# Side-chain replacements in a minibinder against Streptomyces glyoxalase

Target, a glyoxalase from Streptomyces: MAVLKTYARLWTDDLDQALPLLEELTGEEPHLRLAFEQVALAAVGNFLVIAGPAEERARYSHASATVVVDDLDALLATLTSAGATVTTPTTGGPTGRFLYARHADGAEIEYVEWTPELVRRIIPG

Starting binder, 90 residues: SNPEKNLSAASPEDQEFYRDLYINQLLEALGISEEKQEEIRKVLEGLTLEQAHEAYRRGRKIVEAAAAKNFSDEEIYRRAMAMAEEVLNQ

Structure prediction before any mutation:
Amino acid sequence: MAVLKTYARLWTDDLDQALPLLEELTGEEPHLRLAFEQVALAAVGNFLVIAGPAEERARYSHASATVVVDDLDALLATLTSAGATVTTPTTGGPTGRFLYARHADGAEIEYVEWTPELVRRIIPG
Amino acid sequence: SNPEKNLSAASPEDQEFYRDLYINQLLEALGISEEKQEEIRKVLEGLTLEQAHEAYRRGRKIVEAAAAKNFSDEEIYRRAMAMAEEVLNQ
Repeated sequence: MAVLKTYARLWTDDLDQALPLLEELTGEEPHLRLAFEQVALAAVGNFLVIAGPAEERARYSHASATVVVDDLDALLATLTSAGATVTTPTTGGPTGRFLYARHADGAEIEYVEWTPELVRRIIPG
Repeated sequence: SNPEKNLSAASPEDQEFYRDLYINQLLEALGISEEKQEEIRKVLEGLTLEQAHEAYRRGRKIVEAAAAKNFSDEEIYRRAMAMAEEVLNQ
């Protein structure tokens, strides 16, 4: 099991206003633009921007990071053994499978196993 | 921000990749036989990206209902196929 990429999560009501600074800071253009539920998602560098009306994006404000792993089941076993609580069970999404877990210290993180196609597109090597 | 505007802002190559991603993930989520998945795929392949995203959203609702009410594979197939055809024709 390996961590492939870590994103700091950001929330905004206007994706177009948020992206220019992040593009300047990272020197990159967004490598992912998706829709999920009622929010727009854009990834640039190691930032994941979650955009939508305040009520909709607030549904995602409980987790500080999104962490992409190559084996979500192995990750879940490690988290459980370390005393983490699963707050959203393994669920299918547009990029693959995800879960939310609250670590024993209170940090809450979205863990995602991307589809092989998306890994090949985004992750070097 | 408008999710559909975000999808449209992607390059044409990325838009095609995202369209296929929604279709593949919808079919995976249905959890029905590959034969039935392929029948639905033939309809879904006619969708635009915006339609594929809508089909994905509606398909996820079918999966949720199936889990709550223990739908048979045939019932899941019937609902998913009807939904796919409806989205294609809107």

The site centred on the target strand carrying L32, R33, L34 and A35. Binder helix 1 lay against this strand and reached toward target L15 and D16. Helix 2 set Y18 and Y22 on the strand and F17 against target E117, L118 and R121, while helices 2 and 4 together covered target G92, G93 and P94.

All structures and outcomes described here were computed, and none was measured. Each step made one or two replacements in the working design, meaning the best design up to that point, and was judged against it. Residues belong to the binder unless marked as the target's.

## Step 1: R60E

Relative to the starting design, R60E left predicted binding about unchanged. R60, on helix 4, had rested on target G92 and hydrogen-bonded to its backbone, whereas glutamate only grazed target F36 and G92. The arginine's contacts apparently counted for little at this stage. The replacement was not kept.

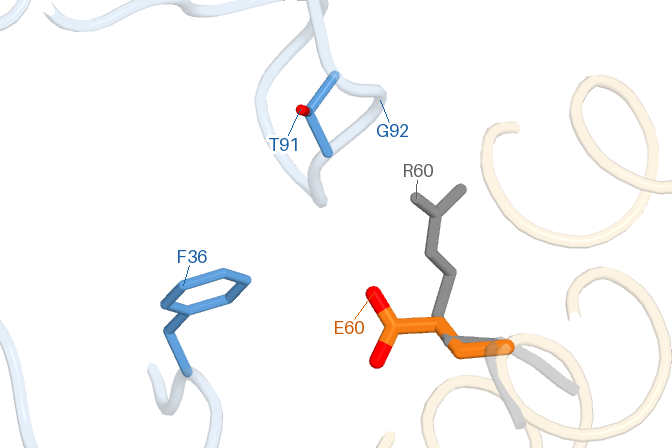
R60E near target F36, T91 and G92, with the old side chain gray, the new one orange and target residues blue. These views use one predicted model apiece and draw its polar contacts as dashes; a bond that most other predictions lack is treated as absent in the text.

## Step 2: N6E+H53A

In this binder, N6E+H53A made little difference to modelled binding and was set aside. On helix 1, E6 still touched target L15 and A40 but lacked the asparagine's hydrogen bonds to target R33, L34 and L41. On helix 4, A53 no longer reached target A35. New contacts elsewhere, including L7 against target R33, may have compensated.

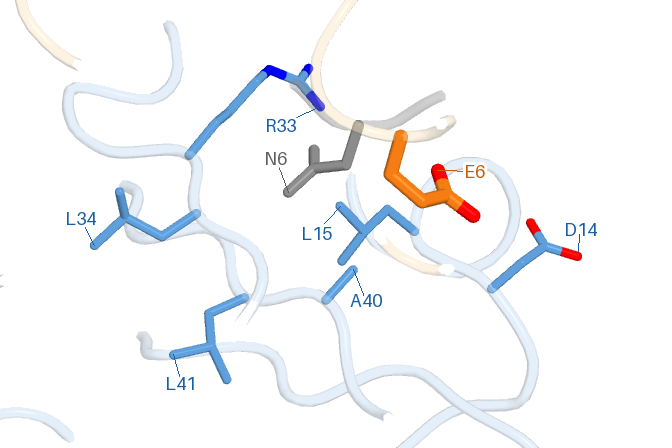
N6E among target L15, R33, L34, A40 and L41.

## Step 3: A29I+Y56F

By the model's reckoning, A29I+Y56F was a stronger binder, and it became the working design. On helix 2, I29 reached target G92, which alanine had not. On helix 4, F56 kept the tyrosine's place on target G93 and P94. R60 also gained contact with target F36 and a salt bridge to target E37. Glycine and proline offer a surface that plausibly suits nonpolar side chains, though this step could not divide the credit.

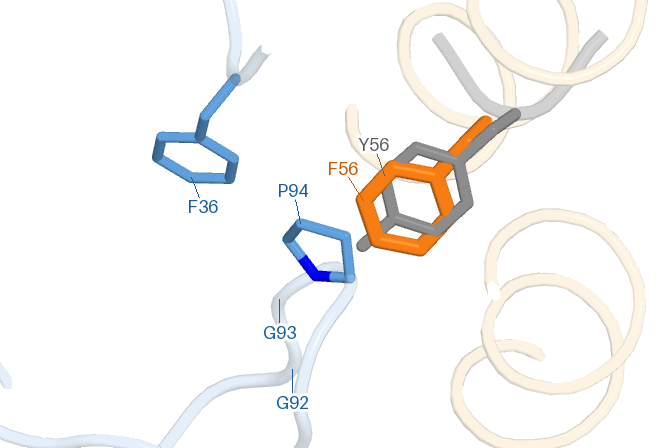
Y56F beside target F36, G92, G93 and P94.

## Step 4: A10S+F17I

A10S+F17I left the binder about equally potent in the prediction and was not adopted. S10, in the loop after helix 1, only brushed target R33, as alanine had. I17 retained target R121 but lost the ring's contacts with target E117 and L118, suggesting that full coverage of that helix was dispensable.

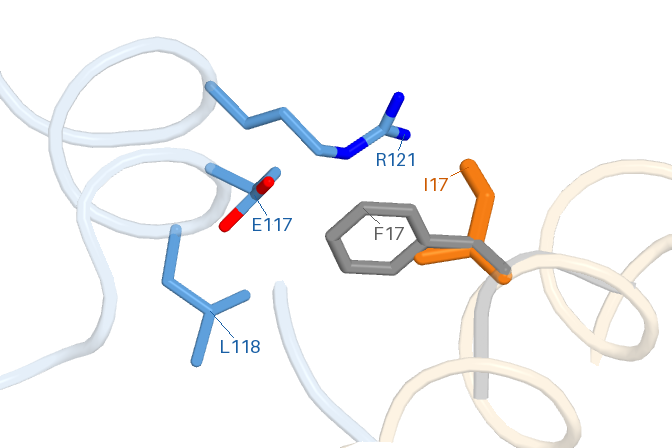
F17I facing target E117, L118 and R121.

## Step 5: Y18H+R60N

With Y18H+R60N in place, predicted binding fell steeply, and the pair was dropped. H18 preserved the tyrosine's contacts along target L32 to L34. The shorter N60 lost target F36, the salt bridge to target E37 and the hydrogen bond to target G92. These losses pointed toward position 60, although a cost from the smaller, more polar ring at 18 could not be excluded.

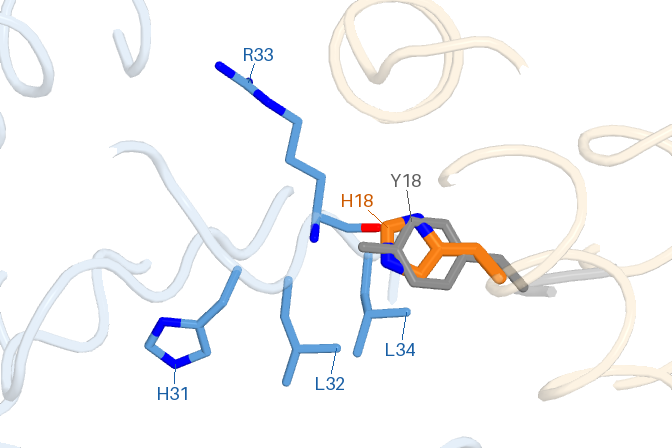
Y18H alongside target H31, L32, R33 and L34.

## Step 6: Y18I+Y22K

Y18I+Y22K seemed to hurt modelled binding severely and was rejected. The variant could not be placed reliably on the target, so its contacts were unknown. Both tyrosines had covered target L34 and hydrogen-bonded to the strand's backbone. Neither isoleucine nor lysine offers a flat ring with a polar tip, so the pair probably removed a central anchor.

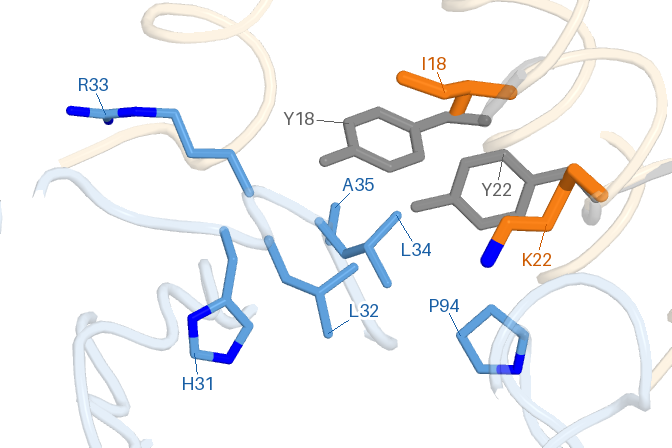
Y18I+Y22K laid onto the earlier design's pose, with target H31 to A35 and P94.

## Step 7: Y22F+Q25Y

For Y22F+Q25Y, computed binding deteriorated sharply, and the working design stood. F22 kept target P94 but lost target L34 and, lacking a hydroxyl, the bond to the backbone of target A35. Further along helix 2, Y25 bonded to target G92 instead of G93. S1 also lost its hydrogen bonds. The missing hydroxyl, the added bulk at 25, or both could have been responsible.

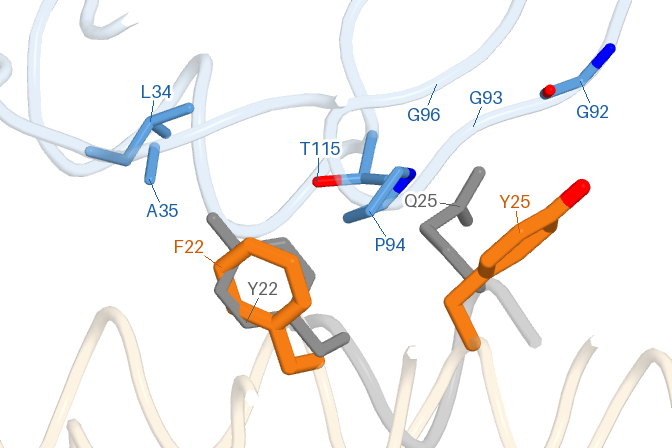
Y22F+Q25Y with target L34, A35, G92, G93 and P94.

## Step 8: Y22R+F56H

In this binder, Y22R+F56H greatly reduced predicted binding and was discarded. No dependable bound arrangement emerged. Both original rings had lain against target P94, and a charged arginine and a polar histidine were probably poorer partners for that nonpolar ring. Their separate effects remained unknown.

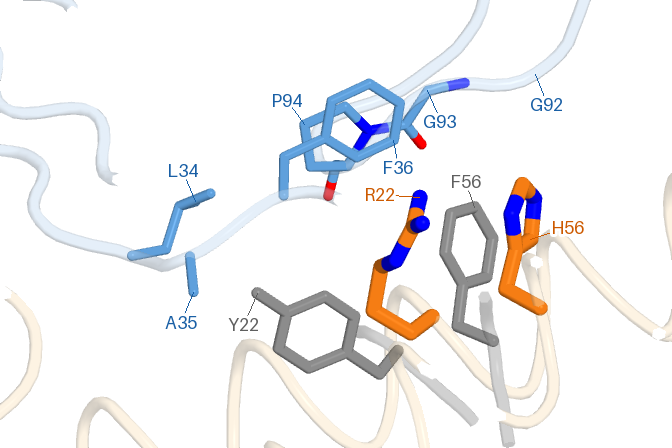
Y22R+F56H near target L34, A35, G93 and P94.

## Step 9: F56Y

By the model's reckoning, F56Y was a far weaker binder than the working design, so F56 stayed. Tyrosine still covered target G93 and P94 and even added target F36, so the contacts did not explain the drop. One possibility was the cost of burying a hydroxyl without a partner. This lone reversal showed that the prediction preferred phenylalanine when I29 was present.

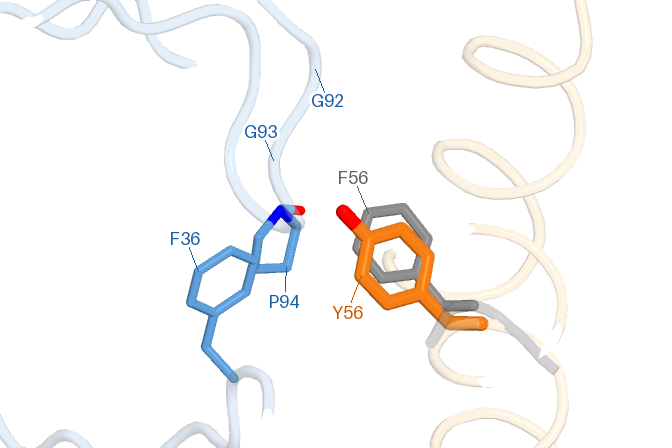
F56Y against target F36, G92, G93 and P94.

## Step 10: N2Y+Y18W

N2Y+Y18W was expected to leave potency about the same and was not retained. On helix 1, Y2 reached target G52 and P53, while neighbouring S1 lost its hydrogen bonds. W18 kept target L32, L34 and the backbone bond to target R33, and extended to target L118 and R121. Position 18 appeared to have room for a larger ring.

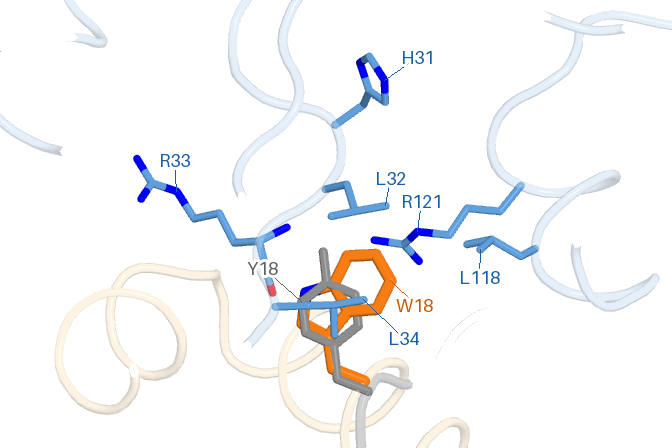
Y18W with target L32, R33, L34, L118 and R121.

## Step 11: A10N

With A10N in place, predicted binding rose, and the replacement joined the working design. Alanine had scarcely met target R33, whereas asparagine hydrogen-bonded to its backbone. An amide is well suited to pairing with exposed backbone groups on a strand, and the new bond was the likeliest source of the gain.

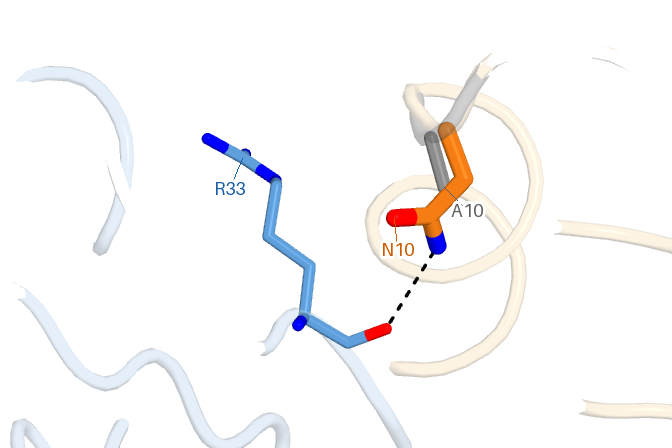
A10N next to target R33.

## Step 12: N2E+P3V

N2E+P3V seemed to help modelled binding, and both replacements were carried forward. N2 had only skimmed target A40. E2 lay against target D13, D14, A51 and G52 and hydrogen-bonded to the backbone of target L15. V3 kept the proline's contacts with target Q38 and V39 and added target A35.

E2 sat close to the like charge of target D14, but a new salt bridge from K5 to that aspartate may have eased the repulsion. Y18 also moved its backbone bond from target R33 to H31. Neither replacement was tested alone.

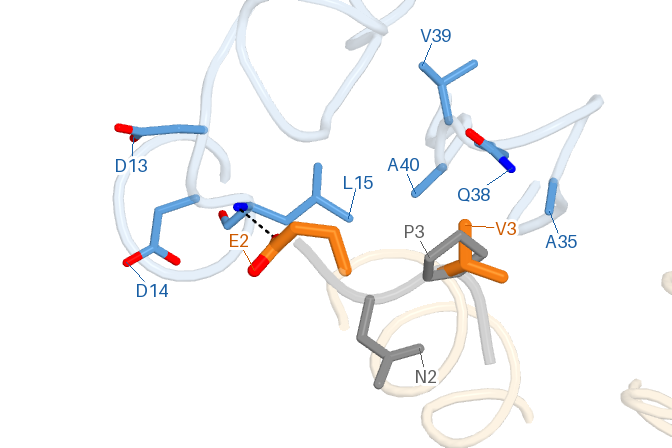
N2E+P3V among target D13, D14, L15, A35, Q38 and V39.

## Step 13: N6M+N10Y

For N6M+N10Y, predicted binding deteriorated relative to the working design, and the pair was declined. M6 gave up the asparagine's hydrogen bonds, while Y10 kept the backbone bond to target R33. Nearby, L7 lost target L34 and A9 lost target R33, hinting that one or both larger side chains had disturbed the seating of helix 1.

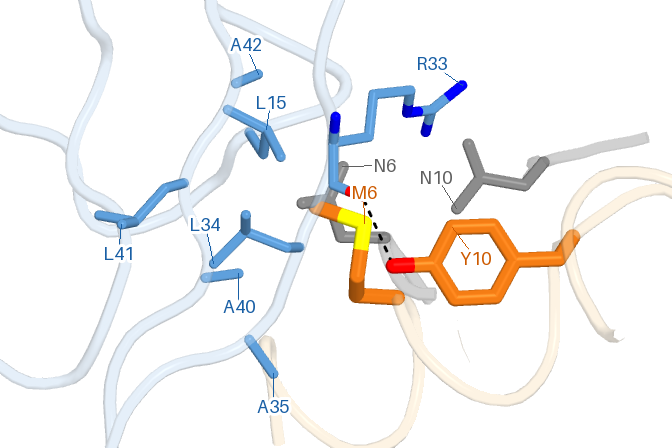
N6M+N10Y beside target L15, R33, L34, A40 and L41.

## Step 14: N6A

In this binder, N6A did not appreciably alter computed binding, and N6 was retained. Alanine touched only target R33, without the hydrogen bonds to that residue or to the backbone of target L34 and L41. Those bonds apparently gave little net benefit, perhaps because an amide must shed water to form them. Their loss alone was therefore unlikely to explain step 13.

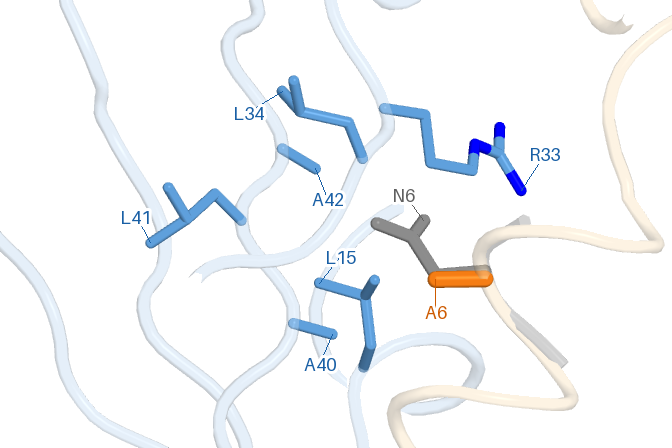
N6A facing target L15, R33, L34, A40 and L41.

## Step 15: V3I+N24H

The model rated V3I+N24H about as good a binder as the working design, which stayed unchanged. I3 added target A40 to the valine's contacts, while E2 lost target G52 and Y18 lost target L32. On helix 2, N24 had hardly reached target E117, and H24 made no lasting contact. The small gains and losses may have cancelled.

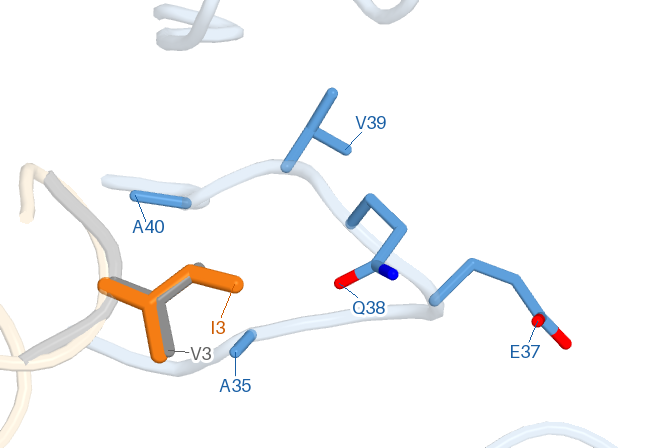
V3I near target A35, Q38, V39 and A40.

## Step 16: E2N+F56E

E2N+F56E was predicted to render the binder less potent and was not kept. N2 bonded to the backbone of target D13 and L15 but covered less surface, and K5 lost its salt bridge to target D14. E56 lost target G93 and barely reached target P94. Exchanging a ring for a charge there was a plausible cause, though position 2 could also have contributed.

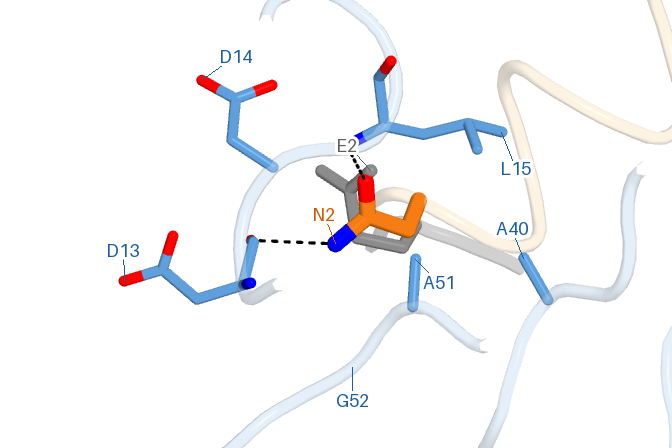
E2N with target D13, D14, L15, A51 and G52.

## Step 17: N6A+Y18W

With N6A+Y18W in place, modelled binding stayed roughly level, and neither replacement was adopted. A6 made only glancing contacts where asparagine had hydrogen-bonded. W18 held target L32 and L34 and added target L118, but lacked the tyrosine's bond to target H31. Aromatic packing seemed sufficient at this position.

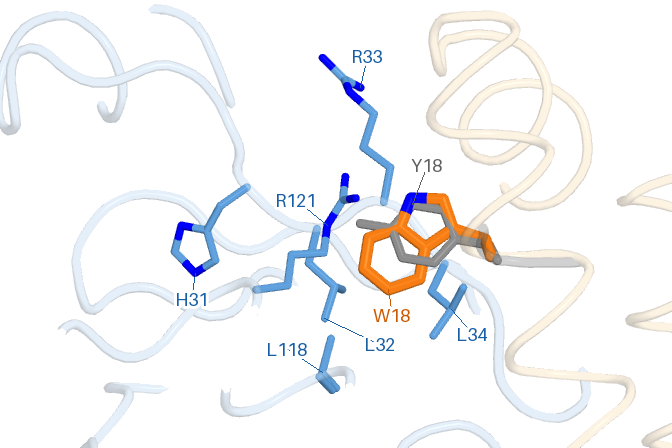
Y18W beside target H31, L32, L34 and L118.

## Step 18: N6A+L47M

N6A+L47M seemed not to matter for predicted binding, so the working design stood. A6 again touched only target R33 and lacked the asparagine's hydrogen bonds. Position 47, in a loop, had no stable contact with the target as either leucine or methionine, consistent with an outcome like that of N6A alone.

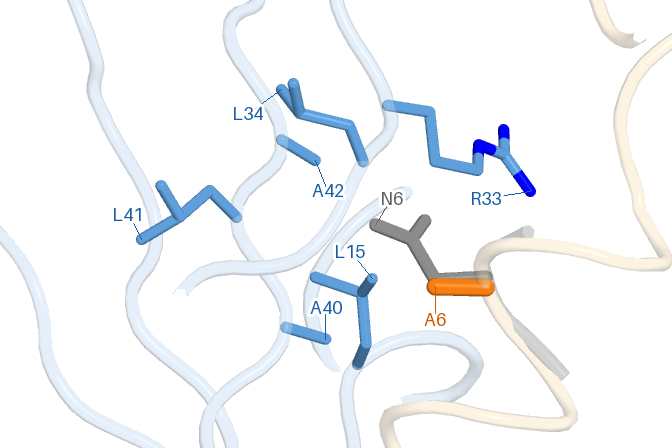
N6A among target L15, R33, L34, A40 and L41.

## The resulting design: N2E+P3V+A10N+A29I+Y56F

The best design combined the replacements from steps 3, 11 and 12. It was predicted to bind far better than the start, and its interface was modelled with confidence.

Final binder: SEVEKNLSANSPEDQEFYRDLYINQLLEILGISEEKQEEIRKVLEGLTLEQAHEAFRRGRKIVEAAAAKNFSDEEIYRRAMAMAEEVLNQ

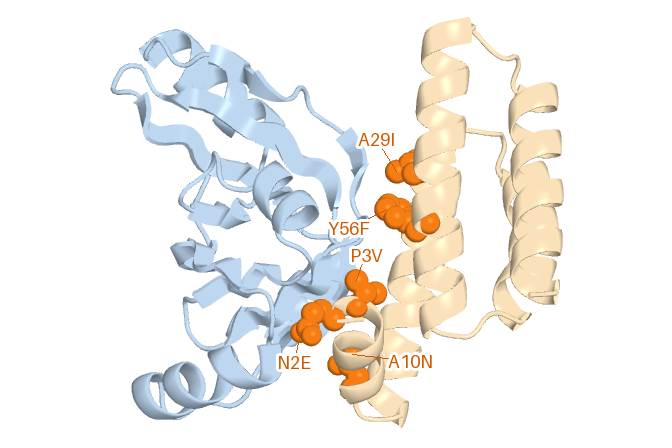
The whole final complex, with the target pale blue, the binder pale orange and side chains that differ from the start as orange spheres.

## What the predictions favored against this target

Along target L32 to A35, the predictions favored large aromatic side chains supported by hydrogen bonds to the backbone. Position 18 accepted tyrosine or tryptophan, and asparagine at 10 improved on alanine. Y22 bridged this strand and target P94. Every variant lacking it fared far worse, although each carried a second replacement.

Over target G92 to P94, they favored nonpolar cover, most clearly from F56, accompanied by I29. The best design also kept Q25 for backbone bonding and the long, positive R60, which reached target E37. On helix 1, glutamate at 2 and valine at 3 were favored as a pair, with K5 meeting target D14 and D16. Positions 6 and 17 tolerated smaller side chains despite their many contacts.

The clearest thing to avoid was tyrosine at 56 alongside I29. The paired replacements also argued, less directly, against histidine or glutamate at 56, replacing Y22, shrinking 18 and 60 together, and enlarging 6 and 10 together.